# Side-chain replacements in a nanobody against cyclic pyranopterin monophosphate synthase

The surface that this nanobody covers on cyclic pyranopterin monophosphate synthase consists of a largely hydrophobic helical face and the edge of a neighbouring β-strand. The binder's framework rests on the helix, and its CDR3 loop reaches across to the strand. All structures are predicted, and each effect comes from comparing computed interfaces, with nothing measured experimentally.

Target sequence: MLSHIDENGMPGMVDVGGKNVTTRSATAVSSVILPAEVMEALSDGEIHTAKGPVIQTAIIAGTMGAKQTSSLIPLCHPIPINGIDFSVKFTEPDRLEIFCTVSARHVTGVEMEALTGASVAALTVYDMCKAVSKGIVIAETRLVEKHGGKSDYVAP

Starting nanobody: QVQLVESGGGMVQPGGSLRLSCAASGFTVGDDAMSWVRRAPGKGPEWVSTIKPGDGETSYADSVKGRFTISRDNAKNTLYLQMNSLKPEDTALYYCARWEPEPRGTYRIHWGQGTQVTVSS

Structure prediction before any mutation:
Amino acid sequence: MLSHIDENGMPGMVDVGGKNVTTRSATAVSSVILPAEVMEALSDGEIHTAKGPVIQTAIIAGTMGAKQTSSLIPLCHPIPINGIDFSVKFTEPDRLEIFCTVSARHVTGVEMEALTGASVAALTVYDMCKAVSKGIVIAETRLVEKHGGKSDYVAP
Amino acid sequence: QVQLVESGGGMVQPGGSLRLSCAASGFTVGDDAMSWVRRAPGKGPEWVSTIKPGDGETSYADSVKGRFTISRDNAKNTLYLQMNSLKPEDTALYYCARWEPEPRGTYRIHWGQGTQVTVSS
């Protein structure tokens, strides 16, 4: 184990890292495969079920999920979130993609908040549509891009 | 700065009525979709009702249809939820939500702090 003394021979304080508060953002996607029976209920970008509008409800749940990330993911610290934005895309023939973008001013990134938001939204789609079909699949959840940290990331 | 402040919650007996209000500032209530969302003790969020911008088309969760009415007053910049024939199952923290459109076809959701409704005998 080595102590660090600066080049002038003075005892240095422990280096705590030079992280600065910056504007941080991250976008995650969750992909859901929806069987034809579910897709037949799609109208004007919304899936209507006896339990209500699926997309509106999923976005509501995902927004609250992202805000509660530190309560769900044990090693995540609370972050004051500035914004949570959702985008929903239906991709042929049967794919729903739910994008969650989170922004904050903080010393750490918001990847986990974005991933949690997208994941909770996807689970809500599953829950609301499961009475219609057994064939619903949450295929993947992944990070799409992040910005404002030490380095940016954009998925290929 | 966008703010949403809910009020009008309280304790009522089953069968009673309450009117919730959501005072909005920083945007015009009639320009965006607005929703009521509730969170019962120990449960996740539940969509209650939405009013669309412009023509004001409304929609409701099955559990509240015929009992709850969403409305807005653009002159007062305020969203309302009239709740009639209240049941113990309606006990929850009620949030006002604004669906702000963002570039690239996304939405930012603005939330109030919530107002507590308790229905008990």

Residues are numbered sequentially along each chain, not by an antibody scheme. Each step alters the incumbent, the best binder design so far.

## CDR3 along the strand edge

Step 1 changes tyrosine 107 to isoleucine. The tyrosine forms a main-chain hydrogen bond with target Phe86. The variant's affinity is estimated to be much higher than the starting design's, and it becomes the incumbent. Ile107 keeps the hydrogen bond and adds packing against target Ile59 and Phe86, so its compact, branched side chain probably fits between helix and strand better than the aromatic ring.

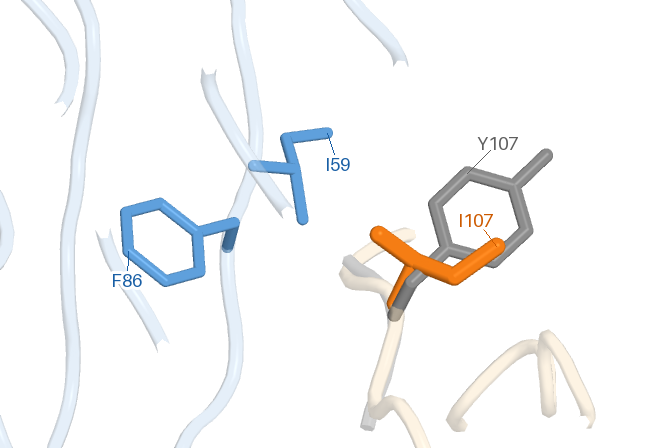
Tyrosine 107 to isoleucine beside target Ile59 and Phe86, with the old side chain gray, the new one orange and target residues blue. The close-ups each come from a single predicted structure, whose polar contacts are dashed; the text goes by what most predictions agree on, which may be fewer bonds.

Step 2 changes arginine 108 to histidine. The arginine lies against target Gly83 and Asp85, forming a salt bridge with the latter. Under this replacement, predicted affinity drops sharply. His108 hydrogen-bonds to the target's Asp85 and Ile84 backbone, but the salt bridge disappears, as does the packing of binder Ile107. A shorter, mostly neutral residue seems a poor partner for the carboxylate.

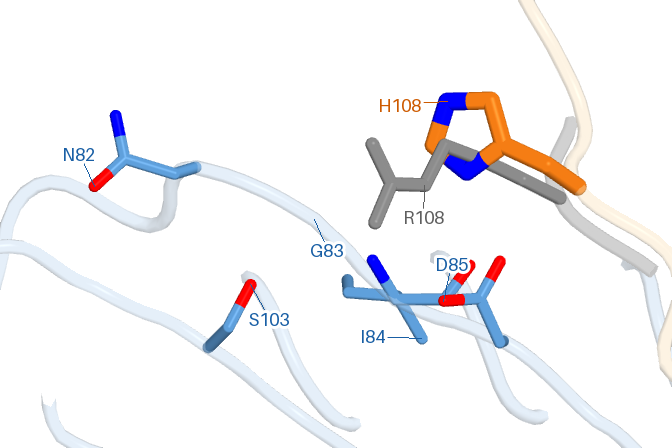
Arginine 108 to histidine, with target Gly83, Ile84 and Asp85.

Step 3 changes isoleucine 107, which touches target Ile59 and Phe86, to arginine. This variant is predicted to bind far less tightly than the incumbent. Arg107 retains the main-chain bond and the Ile59 contact but no longer packs against Phe86, suggesting that a long, charged chain suits this nonpolar spot poorly.

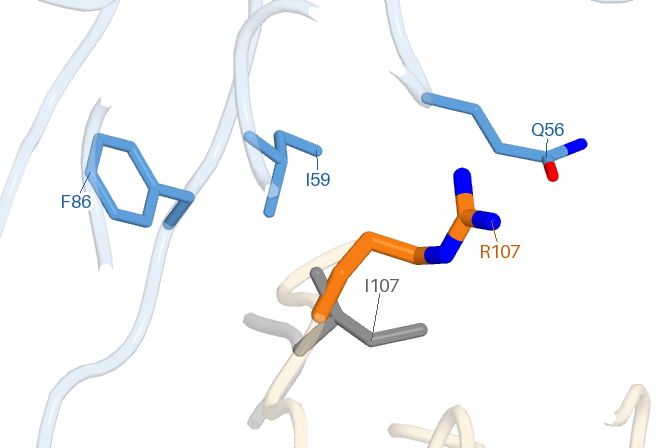
Isoleucine 107 to arginine, with target Gln56, Ile59 and Phe86.

Step 4 combines tryptophan 99 to serine with threonine 106 to histidine. The tryptophan covers target Gln56, Ile59 and Ile60, and the threonine meets target Phe86 and Ser87. Following these replacements, the nanobody is expected to bind much more weakly. No reliable bound arrangement emerges. Losing the broad indole is a plausible cause, although the two effects cannot be separated.

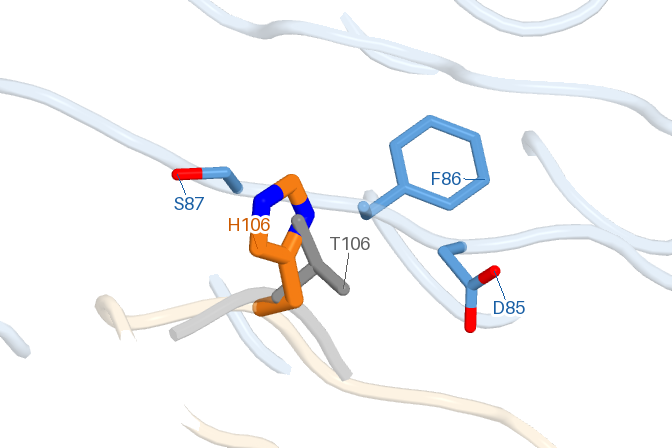
Threonine 106 to histidine, with target Asp85, Phe86 and Ser87.

Step 5 pairs threonine 106 to glutamate with arginine 108 to tyrosine. Together the original residues contact target Gly83, Asp85, Phe86 and Ser87. The computed effect is to weaken binding greatly, and the binder's placement becomes uncertain. Adding a negative charge while removing a positive one may make the loop incompatible with target Asp85.

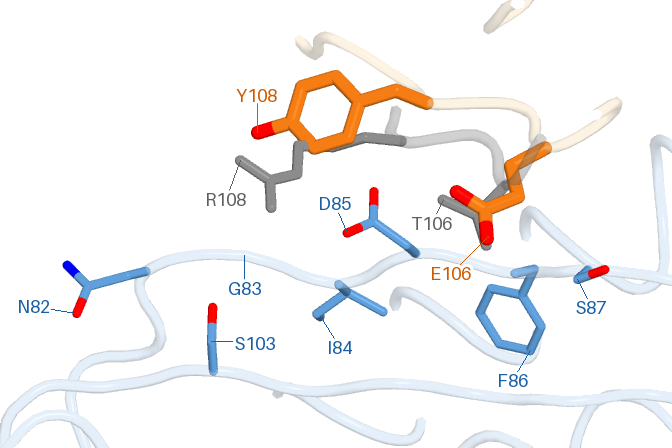
Threonine 106 to glutamate and arginine 108 to tyrosine, along target Asn82 to Ser87.

Step 6 changes tryptophan 99 to glutamine and isoleucine 107 to valine. Both original residues touch target Ile59, the former also reaching Gln56 and Ile60, the latter Phe86. Modelling suggests much poorer binding. The binder shifts: Gln99 hydrogen-bonds to target Gln56 and the Asp44 backbone, while Val107 touches target Gly45 and pairs with Val88 instead of Phe86. Binder Trp47 and Thr50 also lose helix contacts. The smaller side chains may together be unable to hold the original position.

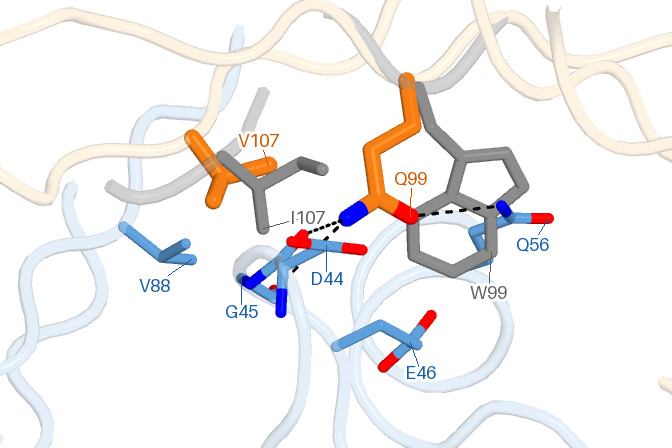
Tryptophan 99 to glutamine and isoleucine 107 to valine near target Asp44, Gly45, Gln56 and Val88, with the old binder laid onto the new pose.

## The loops and the junction of helix and strand

Step 7 changes arginine 104, which has no persistent target contact, to glycine. Affinity is estimated to be close to that of the incumbent, which is retained. Gly104 likewise makes no lasting contact, although binder Arg39 now meets target Met64. The side chain at 104 appears dispensable.

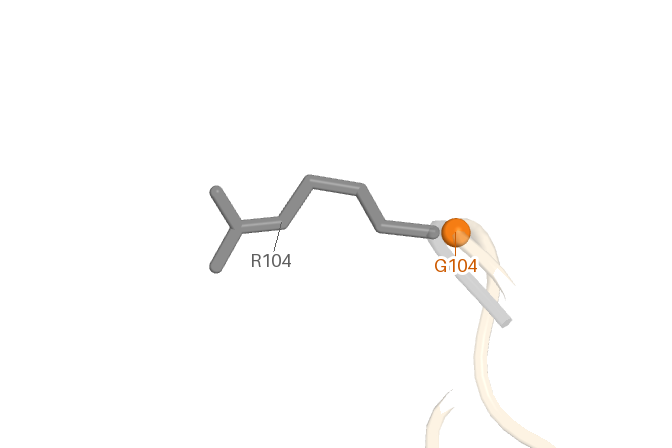
Arginine 104 to glycine, with no target residue close enough to draw.

Step 8 changes isoleucine 107, seated against target Ile59 and Phe86, to leucine. With this isomer, predicted affinity falls steeply. Leu107 keeps the main-chain bond but loses both packing contacts. Shape evidently matters as well as hydrophobicity, perhaps because isoleucine branches next to the backbone and favors an extended strand.

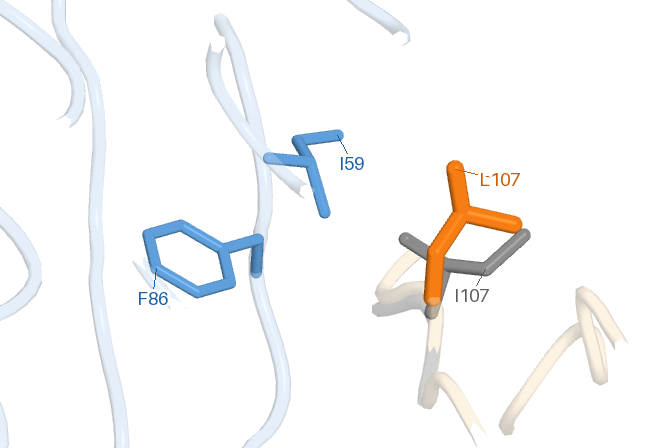
Isoleucine 107 to leucine, with target Ile59 and Phe86.

Step 9 changes serine 35 to histidine in CDR1, where the serine only grazes target Gln56. This variant is predicted to bind far less tightly, and it cannot be placed on the target with confidence. There may be too little room here for an imidazole ring.

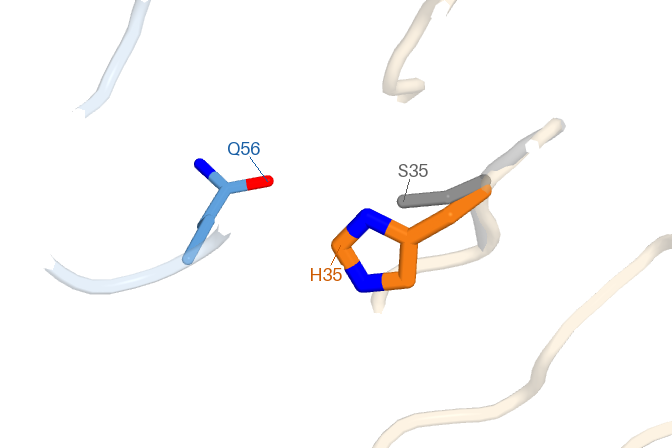
Serine 35 to histidine near target Gln56, with the variant laid onto the earlier design's pose.

Step 10 combines proline 101 to histidine with isoleucine 109 to leucine. The proline has no stable target contact, whereas the isoleucine rests on target Ile59 and Ile60. Following these replacements, the nanobody is expected to bind more strongly, and both are carried forward. His101 finds no steady partner, and Leu109 touches only Ile60. Binder Arg39 gains contact with target Met64, while binder Thr106 and Ile107 lose their packing on target Ser87 and Phe86, respectively. These contacts do not explain the gain, and neither replacement can be credited alone.

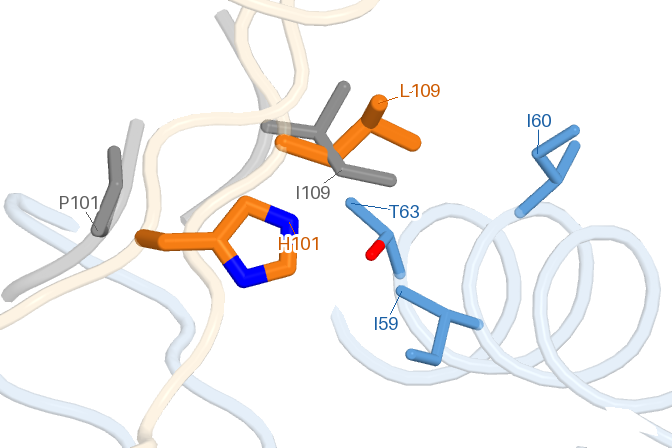
Proline 101 to histidine and isoleucine 109 to leucine, with target Ile59, Ile60 and Thr63.

## The CDR3 turn near target Asp85 and Ser87

Step 11 changes glycine 105, in marginal contact with target Ser87, to tryptophan. The computed effect is to weaken binding. Despite its size, Trp105 merely brushes target Phe86 and Ser87, so the loop probably gives up glycine's flexibility for little return.

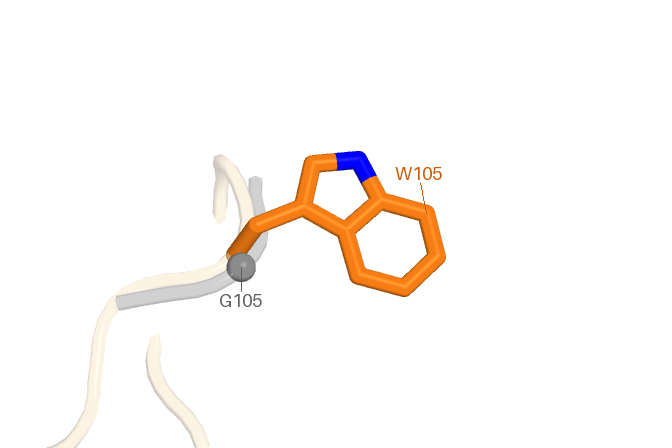
Glycine 105 to tryptophan, with no target residue near enough to be shown.

Step 12 changes glutamate 102 to arginine. The glutamate has no consistent contact in the incumbent, though it lies near target Asp85 in the starting design. Modelling suggests better binding, and the variant becomes the incumbent. Arg102 forms a salt bridge with Asp85 alongside binder Arg108, which regains contact with target Gly83. Complementary charge is the likely benefit.

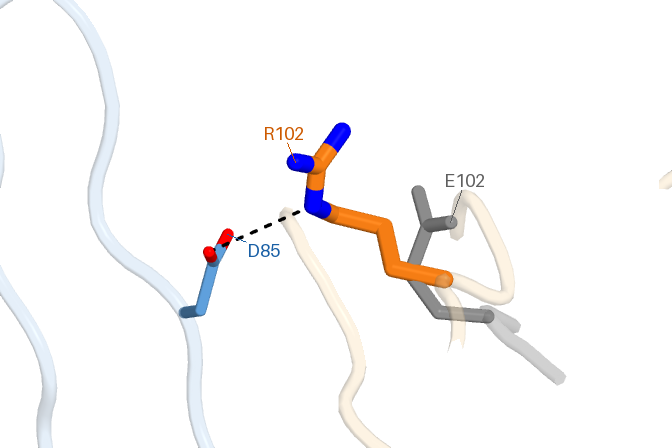
Glutamate 102 to arginine, with target Asp85.

Step 13 changes threonine 106, which in this incumbent touches target Ser87, to asparagine. The variant's affinity is estimated to be about the same, so threonine stays. Asn106 lies against target Asp85 instead, apparently trading one modest contact for another.

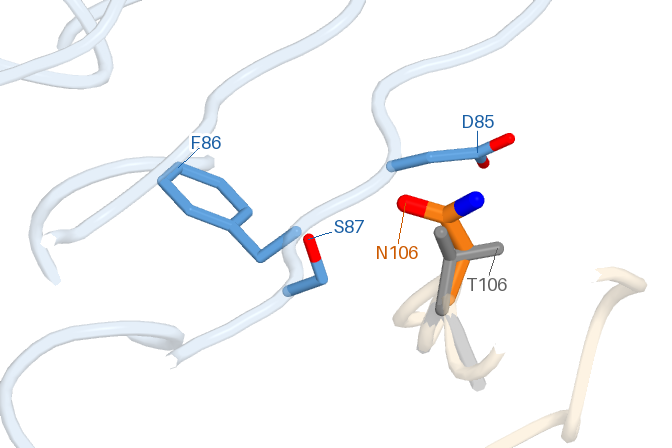
Threonine 106 to asparagine, with target Asp85, Phe86 and Ser87.

## The helical face and the adjoining aspartate

Step 14 changes tryptophan 99, spanning target Gln56, Ile59 and Ile60, to leucine. Under this replacement, predicted affinity goes down. Leu99 reaches only Gln56, and binder Trp47 also loses target Ile60. New contacts elsewhere, including a hydrogen bond from binder Ser35 to target Gln56, seem not to make up for the reduced coverage of the helix.

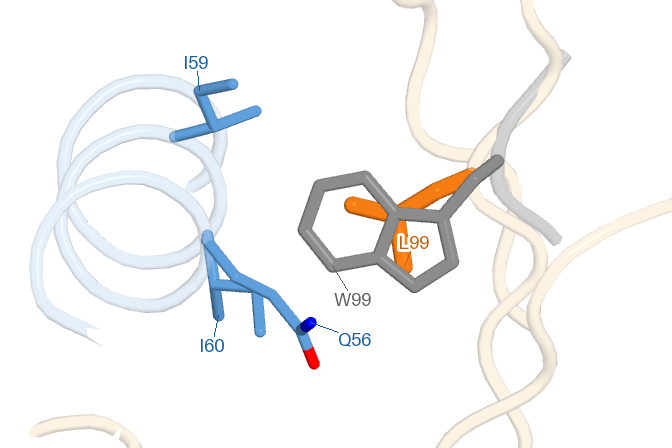
Tryptophan 99 to leucine, with target Gln56, Ile59 and Ile60.

Step 15 pairs arginine 102 to glutamate with threonine 106 to isoleucine. The arginine bridges to target Asp85, and the threonine touches target Ser87. This variant is predicted to bind less tightly than the incumbent. Glu102 has no lasting partner, and Ile106 sits against Asp85. The lost salt bridge is a likely cause, consistent with step 12, but the isoleucine may contribute.

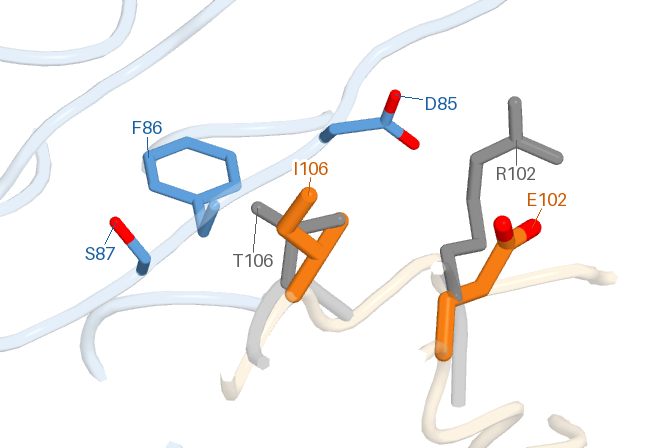
Arginine 102 to glutamate and threonine 106 to isoleucine, with target Asp85, Phe86 and Ser87.

Step 16 changes arginine 102 to asparagine and leucine 109 to arginine. The original residues contact target Asp85 and Ile60, respectively. Following these replacements, binding is expected to be much weaker, and the bound geometry is unresolved. Removing a salt bridge and bringing charge to the hydrophobic helix could both be responsible.

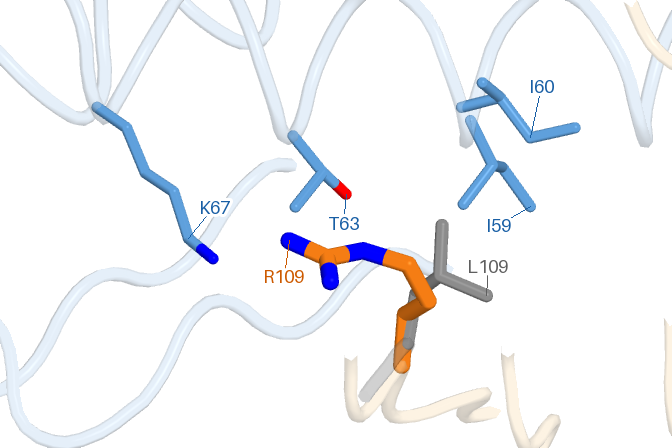
Leucine 109 to arginine near target Ile59, Ile60, Thr63 and Lys67, with the variant laid onto the earlier design's pose.

## The interface as a whole

The best design is that of step 12, predicted to bind far better than the start. It carries proline 101 to histidine, glutamate 102 to arginine, tyrosine 107 to isoleucine and isoleucine 109 to leucine, and its interface is modelled with confidence.

Final nanobody: QVQLVESGGGMVQPGGSLRLSCAASGFTVGDDAMSWVRRAPGKGPEWVSTIKPGDGETSYADSVKGRFTISRDNAKNTLYLQMNSLKPEDTALYYCARWEHRPRGTIRLHWGQGTQVTVSS

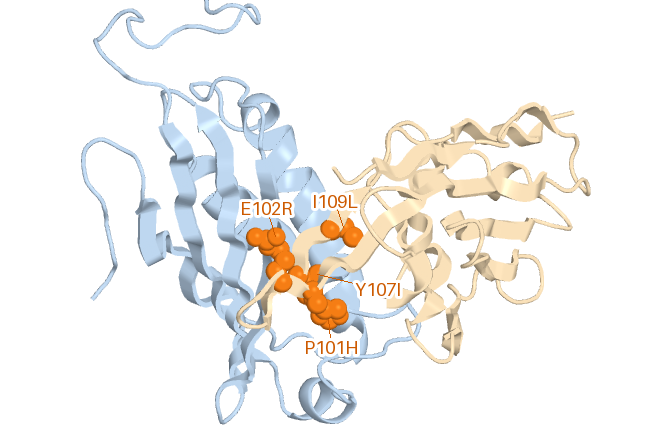
The whole final complex, with the target pale blue, the binder pale orange and side chains that differ from the start as orange spheres.

On the target's helix, the predictions favor broad nonpolar coverage of Ile59, Ile60 and Met64. The binder supplies it through a large aromatic at 99, an aliphatic residue at 109 and framework Val37, Pro45, Trp47 and Trp111, while its Thr50 hydrogen-bonds to target Gln56. These framework positions and Thr50 remain untested. Along the strand, the predictions favor isoleucine at binder position 107, paired by its backbone with target Phe86, and arginines at 102 and 108 facing target Asp85.

Binder position 104 tolerates glycine, and 106 accepts either threonine or asparagine. The predictions disfavor bulky rings at 35 or 105, a smaller residue at 99, tyrosine, arginine or even leucine at 107, and loss of positive charge near target Asp85.